The starting design is a 92-residue minibinder that lays its third and fourth helices against the helices of ChiQ, an uncharacterized lipoprotein from Escherichia coli. Every structure and binding outcome described here is computed rather than measured.

Target sequence: CAQSTAPQEDSRLKEAYSACINTAQGSPEKIEACQSVLNVLKKEKQHQQFADQESVRVLDYQQCLRATQTGNDQAVKADCDKVWQEIRSNNK

Starting design: SNSGISPRFRRLMLDIVDDLERMVRNGASPRRLRRRARRYARRLRRRYGRRDPLVVRIMRQMMRNLARRYRAGRLNMARAQLYAMRSFVDAL

Predicted starting complex, target first:
């Protein structure tokens, strides 16, 4: 069944976060800076589920990027790409 | 309702980001940057805190993070925070 849209004026705040994260393109510093938006969104009921789930994905990605800093493992890079694709799919 | 923030609010936030970016680029002291950011935070809360409370709260958090990163000597992290602030405002 088609359902009515949730009443959300603040979808623009999620969209603004998504724009931030999508243009960061794997820069750990920029990704971390975008989390400032997530921290505020976690405190808002209508965005809490997205923000909590996204925080886990971003943490996983950052940990994966740190693992590639050894410079030795292309399989690790492929795993990081999969996590990034998950982030992008949830940020449009 | 009107989606989005007023053009005047957007311009003010972008002017703030421009000014803080110039201060970082020109090597302003961390104390001077923090003082300027606190003054901007009060101005944003006074002028837009009722109309756009979540946007104001996010901008205040980002300016606090900028000042913290800059005081710590983390110039690349401070620049990433300025990037995140601009990306956020541009997407509103």
């Amino acid at each position: 069944c088609a359902q009515s849209t949730a009443p959300q004026e603040d979808s623009r705040l999620k969209e603004a976060y998504s724009a931030c994260i999508n243009t960061a393109q794997g820069s750990p510093e920029k990704i971390e800076a975008c989390q400032s938006v997530l921290n505020v969104l976690k405190k808002e009921k209508q965005h809490q589920q997205f923000a909590d789930q996204e925080s886990v994905r971003v943490l996983d990605y950052q940990q994966c990027l740190r693992a590639t800093q050894t410079g030795n493992d292309q399989a690790v890079k492929a795993d990081c790409d999969k996590v990034w694709q998950e982030i992008r799919s949830n940020n449009k | 309702s009107n989606s989005g923030i007023s053009p005047r609010f957007r311009r003010l936030m972008l002017d703030i980001v421009d000014d803080l970016e110039r201060m970082v680029r020109n090597g302003a002291s961390p104390r001077r940057l923090r003082r300027r950011a606190r003054r901007y935070a009060r101005r944003l809360r006074r002028r837009y805190g009722r109309r756009d409370p979540l946007v104001v709260r996010i901008m205040r958090q980002m300016m606090r993070n900028l000042a913290r990163r800059y005081r710590a000597g983390r110039l690349n992290m401070a620049r990433a925070q300025l990037y995140a602030m601009r990306s956020f405002v541009d997407a509103l």

Binder helix 4 sets Y83, A84, S87 and F88 against a largely nonpolar patch that includes target A16, C20, T23, A33 and V37. Helix 3 adds nonpolar contact through L54 and I58, while its R57 and R69 form salt bridges with target E44 and E32, respectively. Binder N65 and Q81 both hydrogen-bond to target S36.

## Candidate 1: position 3

If the binder takes on S to G at position 3, its engagement with the target will likely be impaired. S3, in the N-terminal loop, makes a backbone hydrogen bond to target R12, whereas the glycine version cannot be placed reliably on the target. Added flexibility may contribute.

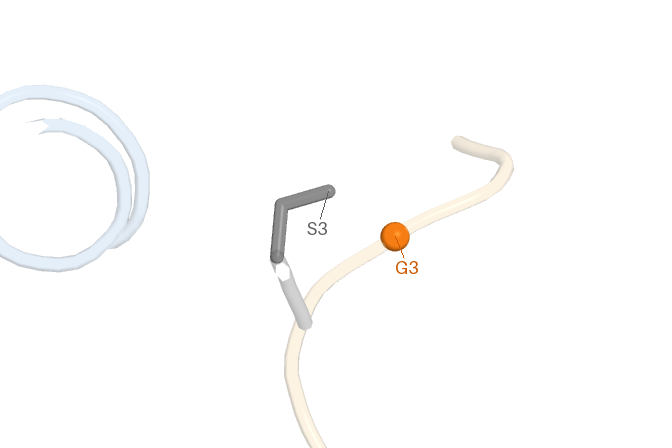
S to G at position 3, with the old binder laid onto the new pose, old side chain gray and new orange; target residues, blue elsewhere, are too distant to draw. Each close-up shows one of several predicted models, with close polar atoms joined by dashes; the text goes by what most predictions agree on, which may be fewer bonds.

## Candidate 2: positions 4, 83, 88 and 92

When G to W at position 4, Y to W at 83, F to M at 88 and L to Q at 92 enter the starting design, predicted binding is weakened. W4 gains contact with target R12 and E15, and W83 covers more surface but loses tyrosine's hydrogen bonds to target T23. M88 only grazes target A16, where F88 lay against L13, A16 and V37, and position 92 stays peripheral. The lost phenylalanine packing may outweigh the gains, though no swap is isolated.

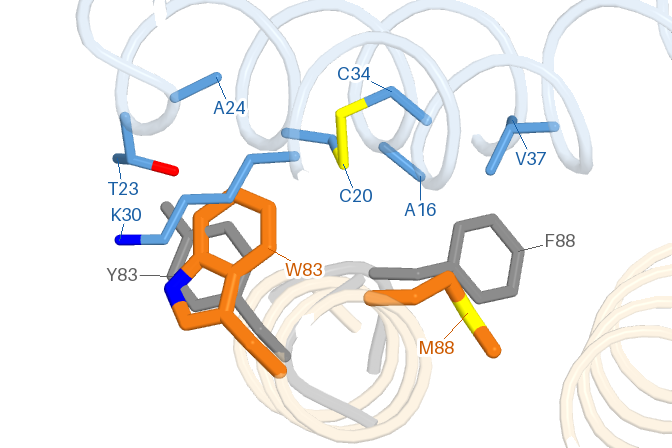
Y to W at position 83 and F to M at 88, with target A16, C20, T23, K30 and V37.

## Candidate 3: position 87

Relative to the starting design, S to I at position 87 is predicted to bind better. The serine on helix 4 touches target C20, while isoleucine also reaches A19. A hydrophobic side chain plausibly suits these nonpolar neighbors better than a hydroxyl, which is costly to pull out of water. This becomes the best design so far.

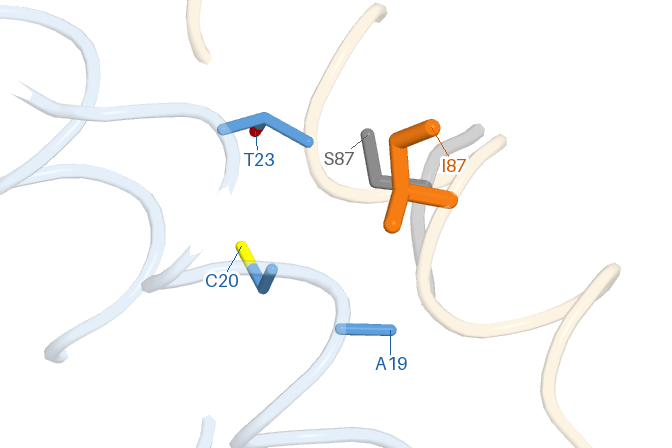
S to I at position 87, with target A19, C20 and T23.

## Candidate 4: position 61

With Q to R at position 61, the modelled interface is about as good as that of the best design so far. Q61, on helix 3, skims target S36 and V40. Arginine settles against target S36 and N39 but brings its positive charge near K43, so repulsion may cancel the added contact. The swap is not kept.

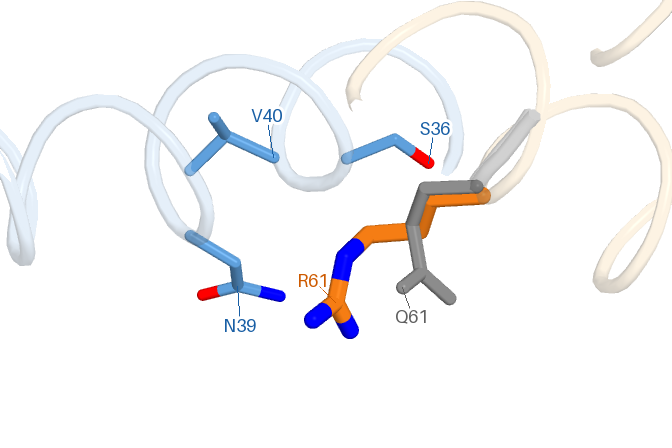
Q to R at position 61, with target S36, N39 and V40.

## Candidate 5: positions 88 and 91

Following F to M at position 88 and A to E at 91, predicted binding is greatly reduced. Methionine keeps target A16 but gives up the ring's contact with L13 and V37. E91 puts a carboxylate over target A16, where alanine sat, and close to the negative E15. Either helix 4 change could be costly, and both are dropped.

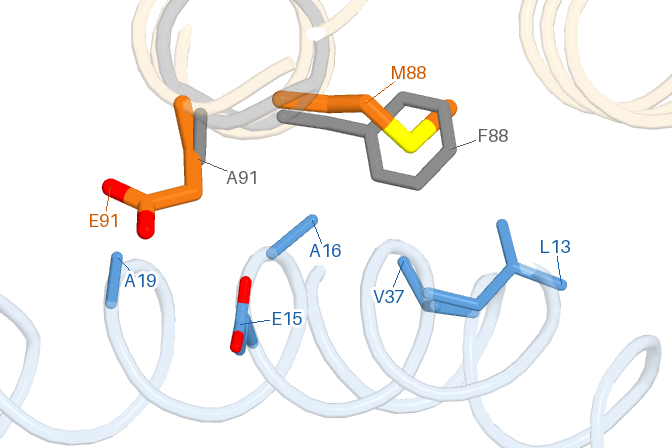
F to M at position 88 and A to E at 91, with target L13, E15, A16, A19 and V37.

## Candidate 6: position 3

If the binder takes on S to F at position 3, its engagement is expected to be preserved. S3 now rests against target Q8, while phenylalanine finds no lasting partner. Binder S1 and N2 pick up hydrogen bonds to the target instead, suggesting an adaptable loop. The serine stays.

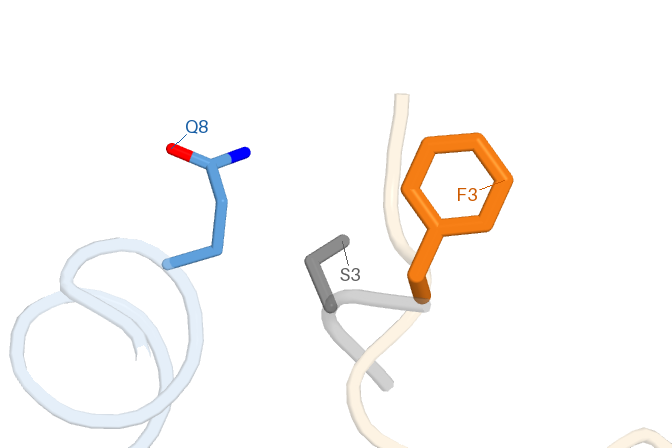
S to F at position 3, with target Q8.

## Candidate 7: positions 4 and 61

When G to S at position 4 and Q to E at 61 are introduced, predicted binding is improved. Loop position 4 only brushes target R12 before and after, while E61 sits more firmly against target S36 than glutamine did. Its negative charge may suit the neighborhood of target K43, although no salt bridge appears and neither swap is tested alone. Both are carried forward.

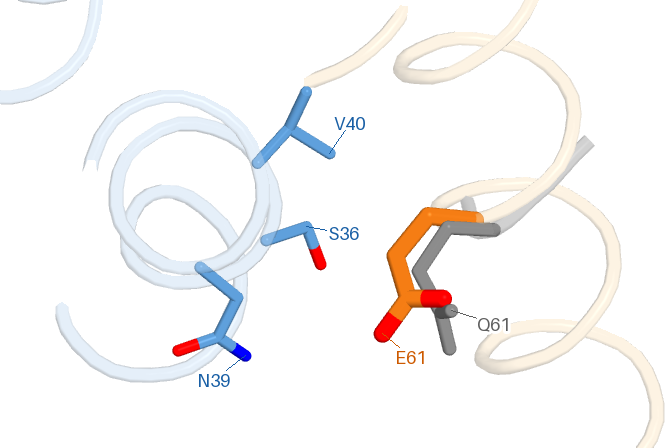
Q to E at position 61, with target S36, N39 and V40.

## Candidate 8: positions 41, 45, 69 and 87

Relative to the best design so far, A to S at position 41, R to L at 45, R to Y at 69 and I to V at 87 are together predicted to bind better. Positions 41 and 45, on helix 2, have no stable contact with the target. Y69 lies against target E32, replacing arginine's salt bridge with a hydrogen bond, and V87 covers target A19 and C20 as isoleucine did. These contacts do not reveal the source of the gain. All four swaps are kept.

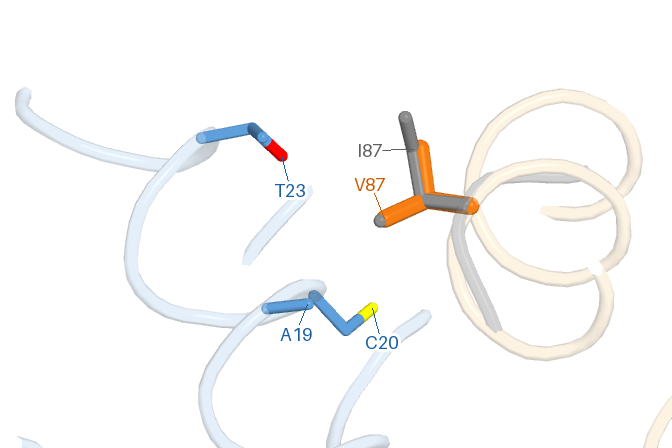
I to V at position 87, with target A19, C20 and T23.

## Candidate 9: position 57

With R to D at position 57, the computed interface roughly matches that of the best design so far. This helix 3 position still touches target V40 but loses its salt bridge with E44. The bridge may be worth little, or gains elsewhere, such as a hydrogen bond from binder E61 to target N39, may compensate. Arginine stays.

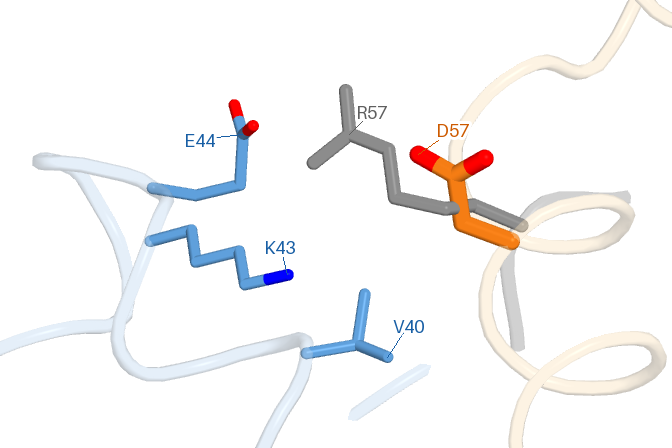
R to D at position 57, with target V40, K43 and E44.

## Candidate 10: positions 74, 77, 84 and 88

Following R to K at position 74, M to K at 77, A to W at 84 and F to Y at 88, predicted binding falls sharply. Beforehand, loop residue R74 pairs with target E32, M77 and A84 meet target A33, and F88 meets target A16 and V37. Afterward the binder has no trustworthy placement, so there are no new contacts to interpret. None of the swaps is kept.

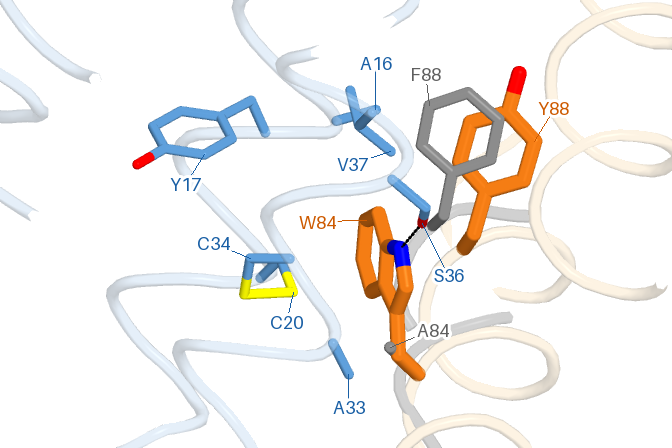
A to W at position 84 and F to Y at 88, with target A16, Y17, C20, A33 and V37.

## Candidate 11: positions 61, 69, 83 and 87

If the binder takes on E to Q at position 61, Y to H at both 69 and 83, and V to T at 87, its predicted engagement is about the same. Q61 loses target V40, H69 loosens from target E32, and H83 keeps target T23 but not K30. Threonine, shaped like valine, still covers target A19 and C20. New contacts from the binder's N-terminal loop might offset the losses. The best design so far stands.

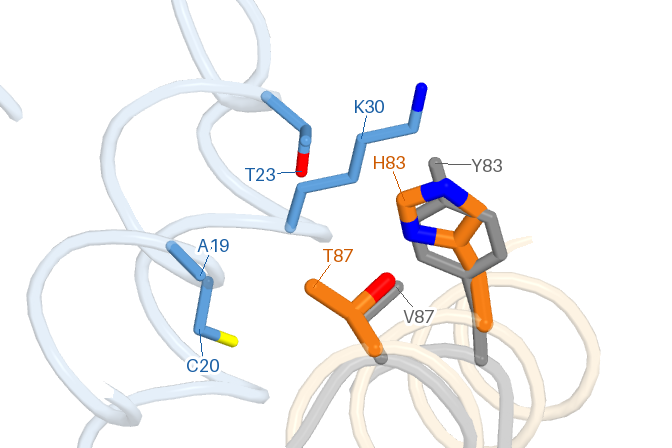
Y to H at position 83 and V to T at 87, with target A19, C20, T23 and K30.

## Candidate 12: position 84

When A to W at position 84 is introduced alone, predicted binding is severely weakened. Alanine sits against target A33, whereas tryptophan also reaches A16, Y17, C20, C34 and V37. Meanwhile binder N65 and Y69 lose their hydrogen bonds to target S36 and E32. The bulky ring probably wedges helix 3 away, a reminder that touching more residues need not mean a better fit.

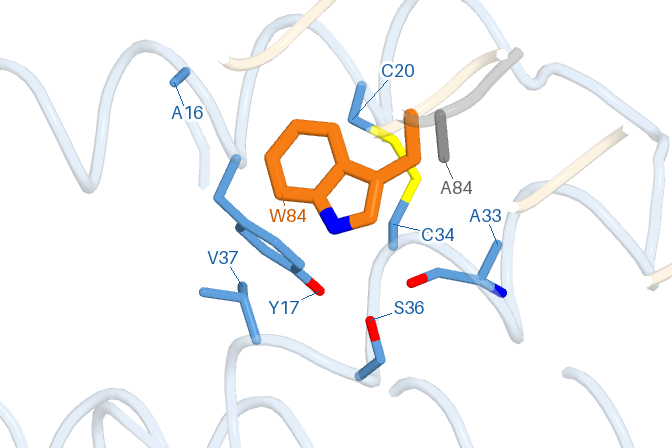
A to W at position 84, with target A16, Y17, C20, A33, C34 and V37.

## Candidate 13: positions 57 and 62

Relative to the best design so far, R to D at position 57 with M to S at 62 is predicted to bind worse. D57 again lacks the bridge to target E44. On the same helix, M62 lightly touches target S36 and V37, and serine reaches only S36. Since the swap at 57 is neutral alone, suspicion falls on the serine or the combination.

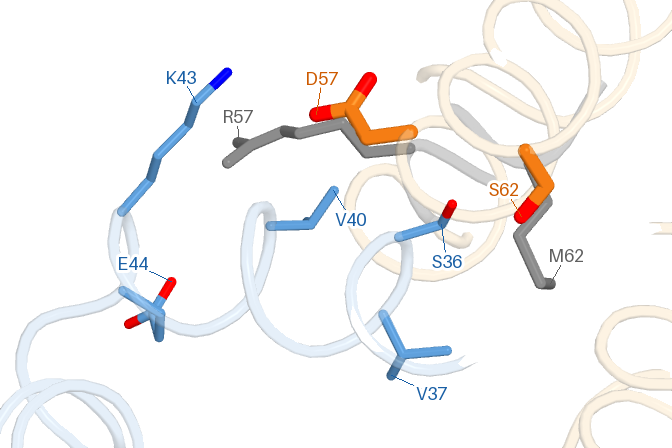
R to D at position 57 and M to S at 62, with target S36, V37, V40 and E44.

## Candidate 14: position 88

With F to Y at position 88, the modelled interface is far worse than that of the best design so far. Both rings contact target A16 and V37, but binder Y69 and A80 lose their packing against target E32 and K30. The added hydroxyl may be hard to accommodate in this nonpolar site, shifting the fit elsewhere.

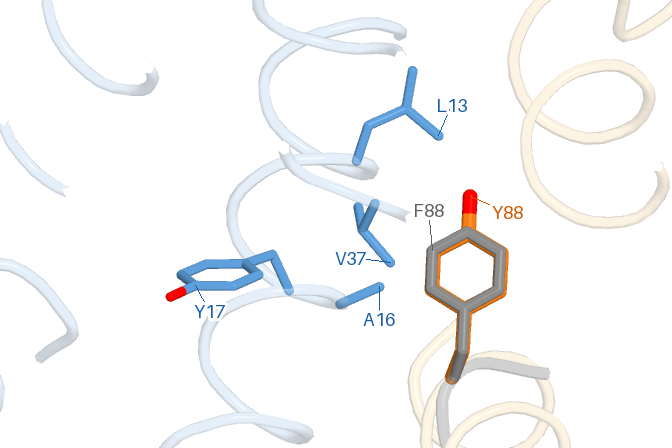
F to Y at position 88, with target L13, A16, Y17 and V37.

## Candidate 15: position 58

Following I to L at position 58, predicted binding is reduced. Both isomers touch target V37 and V40, yet along helix 3, R57 slips off target V40, E61 leaves target S36 and Y69 loses its hydrogen bond to target E32. Leucine's different branching may seat the helix less well.

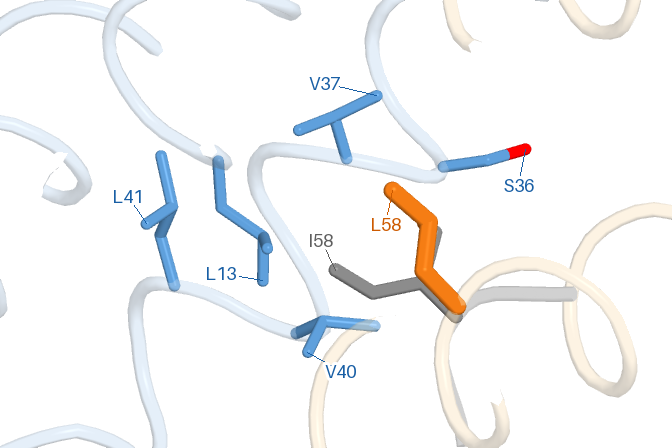
I to L at position 58, with target L13, V37, V40 and L41.

## Candidate 16: positions 4 and 61

If the binder takes on S to N at position 4 and E to Q at 61, its engagement is expected to be slightly impaired. N4 gains packing against target Q8 and R12, while Q61 only skims target S36 and V40, where glutamate sat closely. This hints at a mild preference for glutamate, though the swaps are paired and candidate 11 tolerates glutamine.

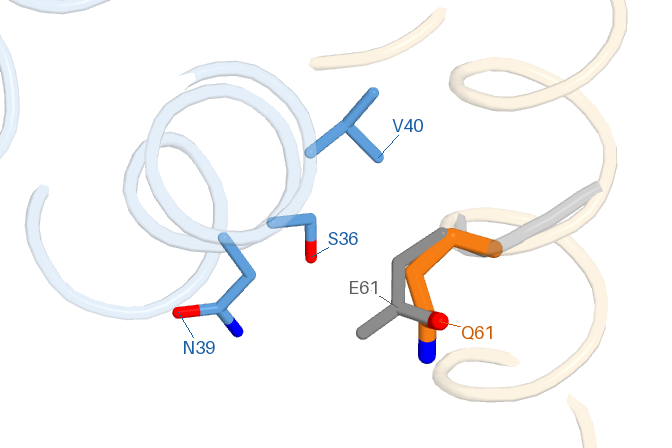
E to Q at position 61, with target S36, N39 and V40.

## Candidate 17: position 77

When M to I at position 77 is introduced, predicted binding is weakened. Methionine, early in helix 4, lies across target E29, E32 and A33. Isoleucine keeps the glutamates but misses A33, suggesting that the longer, more flexible side chain fits better.

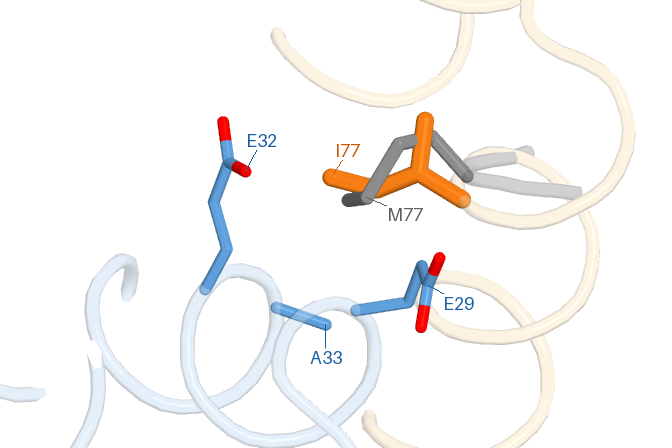
M to I at position 77, with target E29, E32 and A33.

## Candidate 18: position 62

Relative to the best design so far, M to T at position 62 is predicted to bind about the same. Threonine keeps the faint contact with target S36 and loses that with V37. Serine does likewise in candidate 13, so losing target V37 cannot by itself explain that result. Methionine stays.

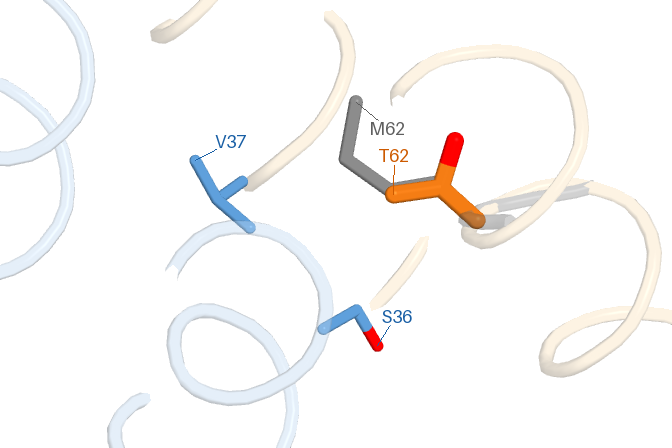
M to T at position 62, with target S36 and V37.

## Candidate 19: positions 54 and 91

With L to R at position 54 and A to S at 91, the computed interface is worse than that of the best design so far. R54, on helix 3, keeps leucine's contact with target L13 and E44 and adds salt bridges to D10 and E44, but approaches the target's positive R12. S91 touches target A16 as alanine did. Repulsion, or polar groups on nonpolar surface, may outweigh the new bridges.

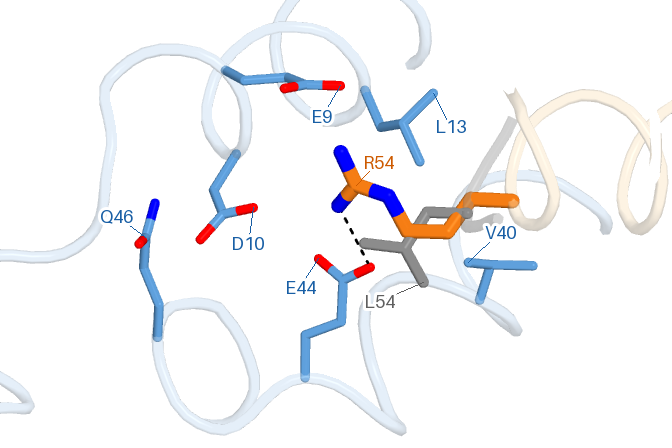
L to R at position 54, with target D10, L13, V40 and E44.

## The best design and what the target wants

The best design overall is candidate 8: SNSSISPRFRRLMLDIVDDLERMVRNGASPRRLRRRARRYSRRLLRRYGRRDPLVVRIMREMMRNLARYYRAGRLNMARAQLYAMRVFVDAL

It differs from the start by G to S at position 4, A to S at 41, R to L at 45, Q to E at 61, R to Y at 69 and S to V at 87. It is predicted to bind far better than the starting design, and its interface is modelled with confidence.

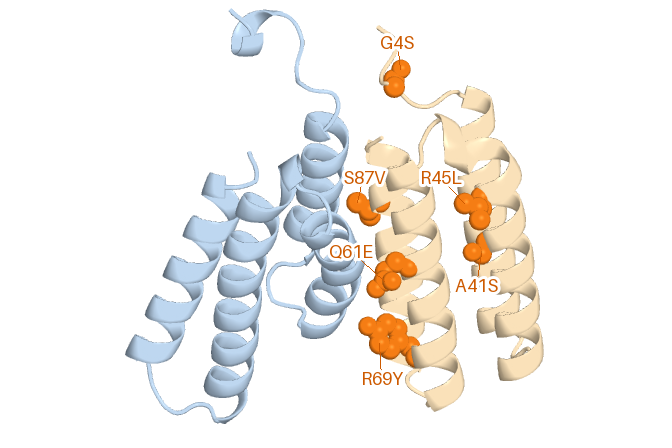
The final complex, with the target pale blue, the binder pale orange and side chains that differ from the start as orange spheres.

The predictions favor a close, mostly nonpolar fit along binder helix 4: a small alanine at 84 against target A33, phenylalanine at 88 over target A16 and V37, and methionine at 77 reaching target A33. Position 87 suits a branched side chain such as isoleucine or valine over target A19 and C20. Binder Y83 and A91 complete this face, though neither is varied alone.

On helix 3, they favor isoleucine at 58 against target V37 and V40 and, less certainly, leucine at 54. Polar partners line the rest of the interface, with binder E61, N65 and Q81 around target S36, and binder Y69 and R74 at target E32. The salt bridge from binder R57 appears dispensable.

The predictions argue against bulk at 84, tyrosine or probably methionine at 88, leucine at 58, isoleucine at 77 and glycine at 3. They also suggest caution with polar side chains at 54 and 91, and with any new contact that comes at the expense of the fit along the two helices.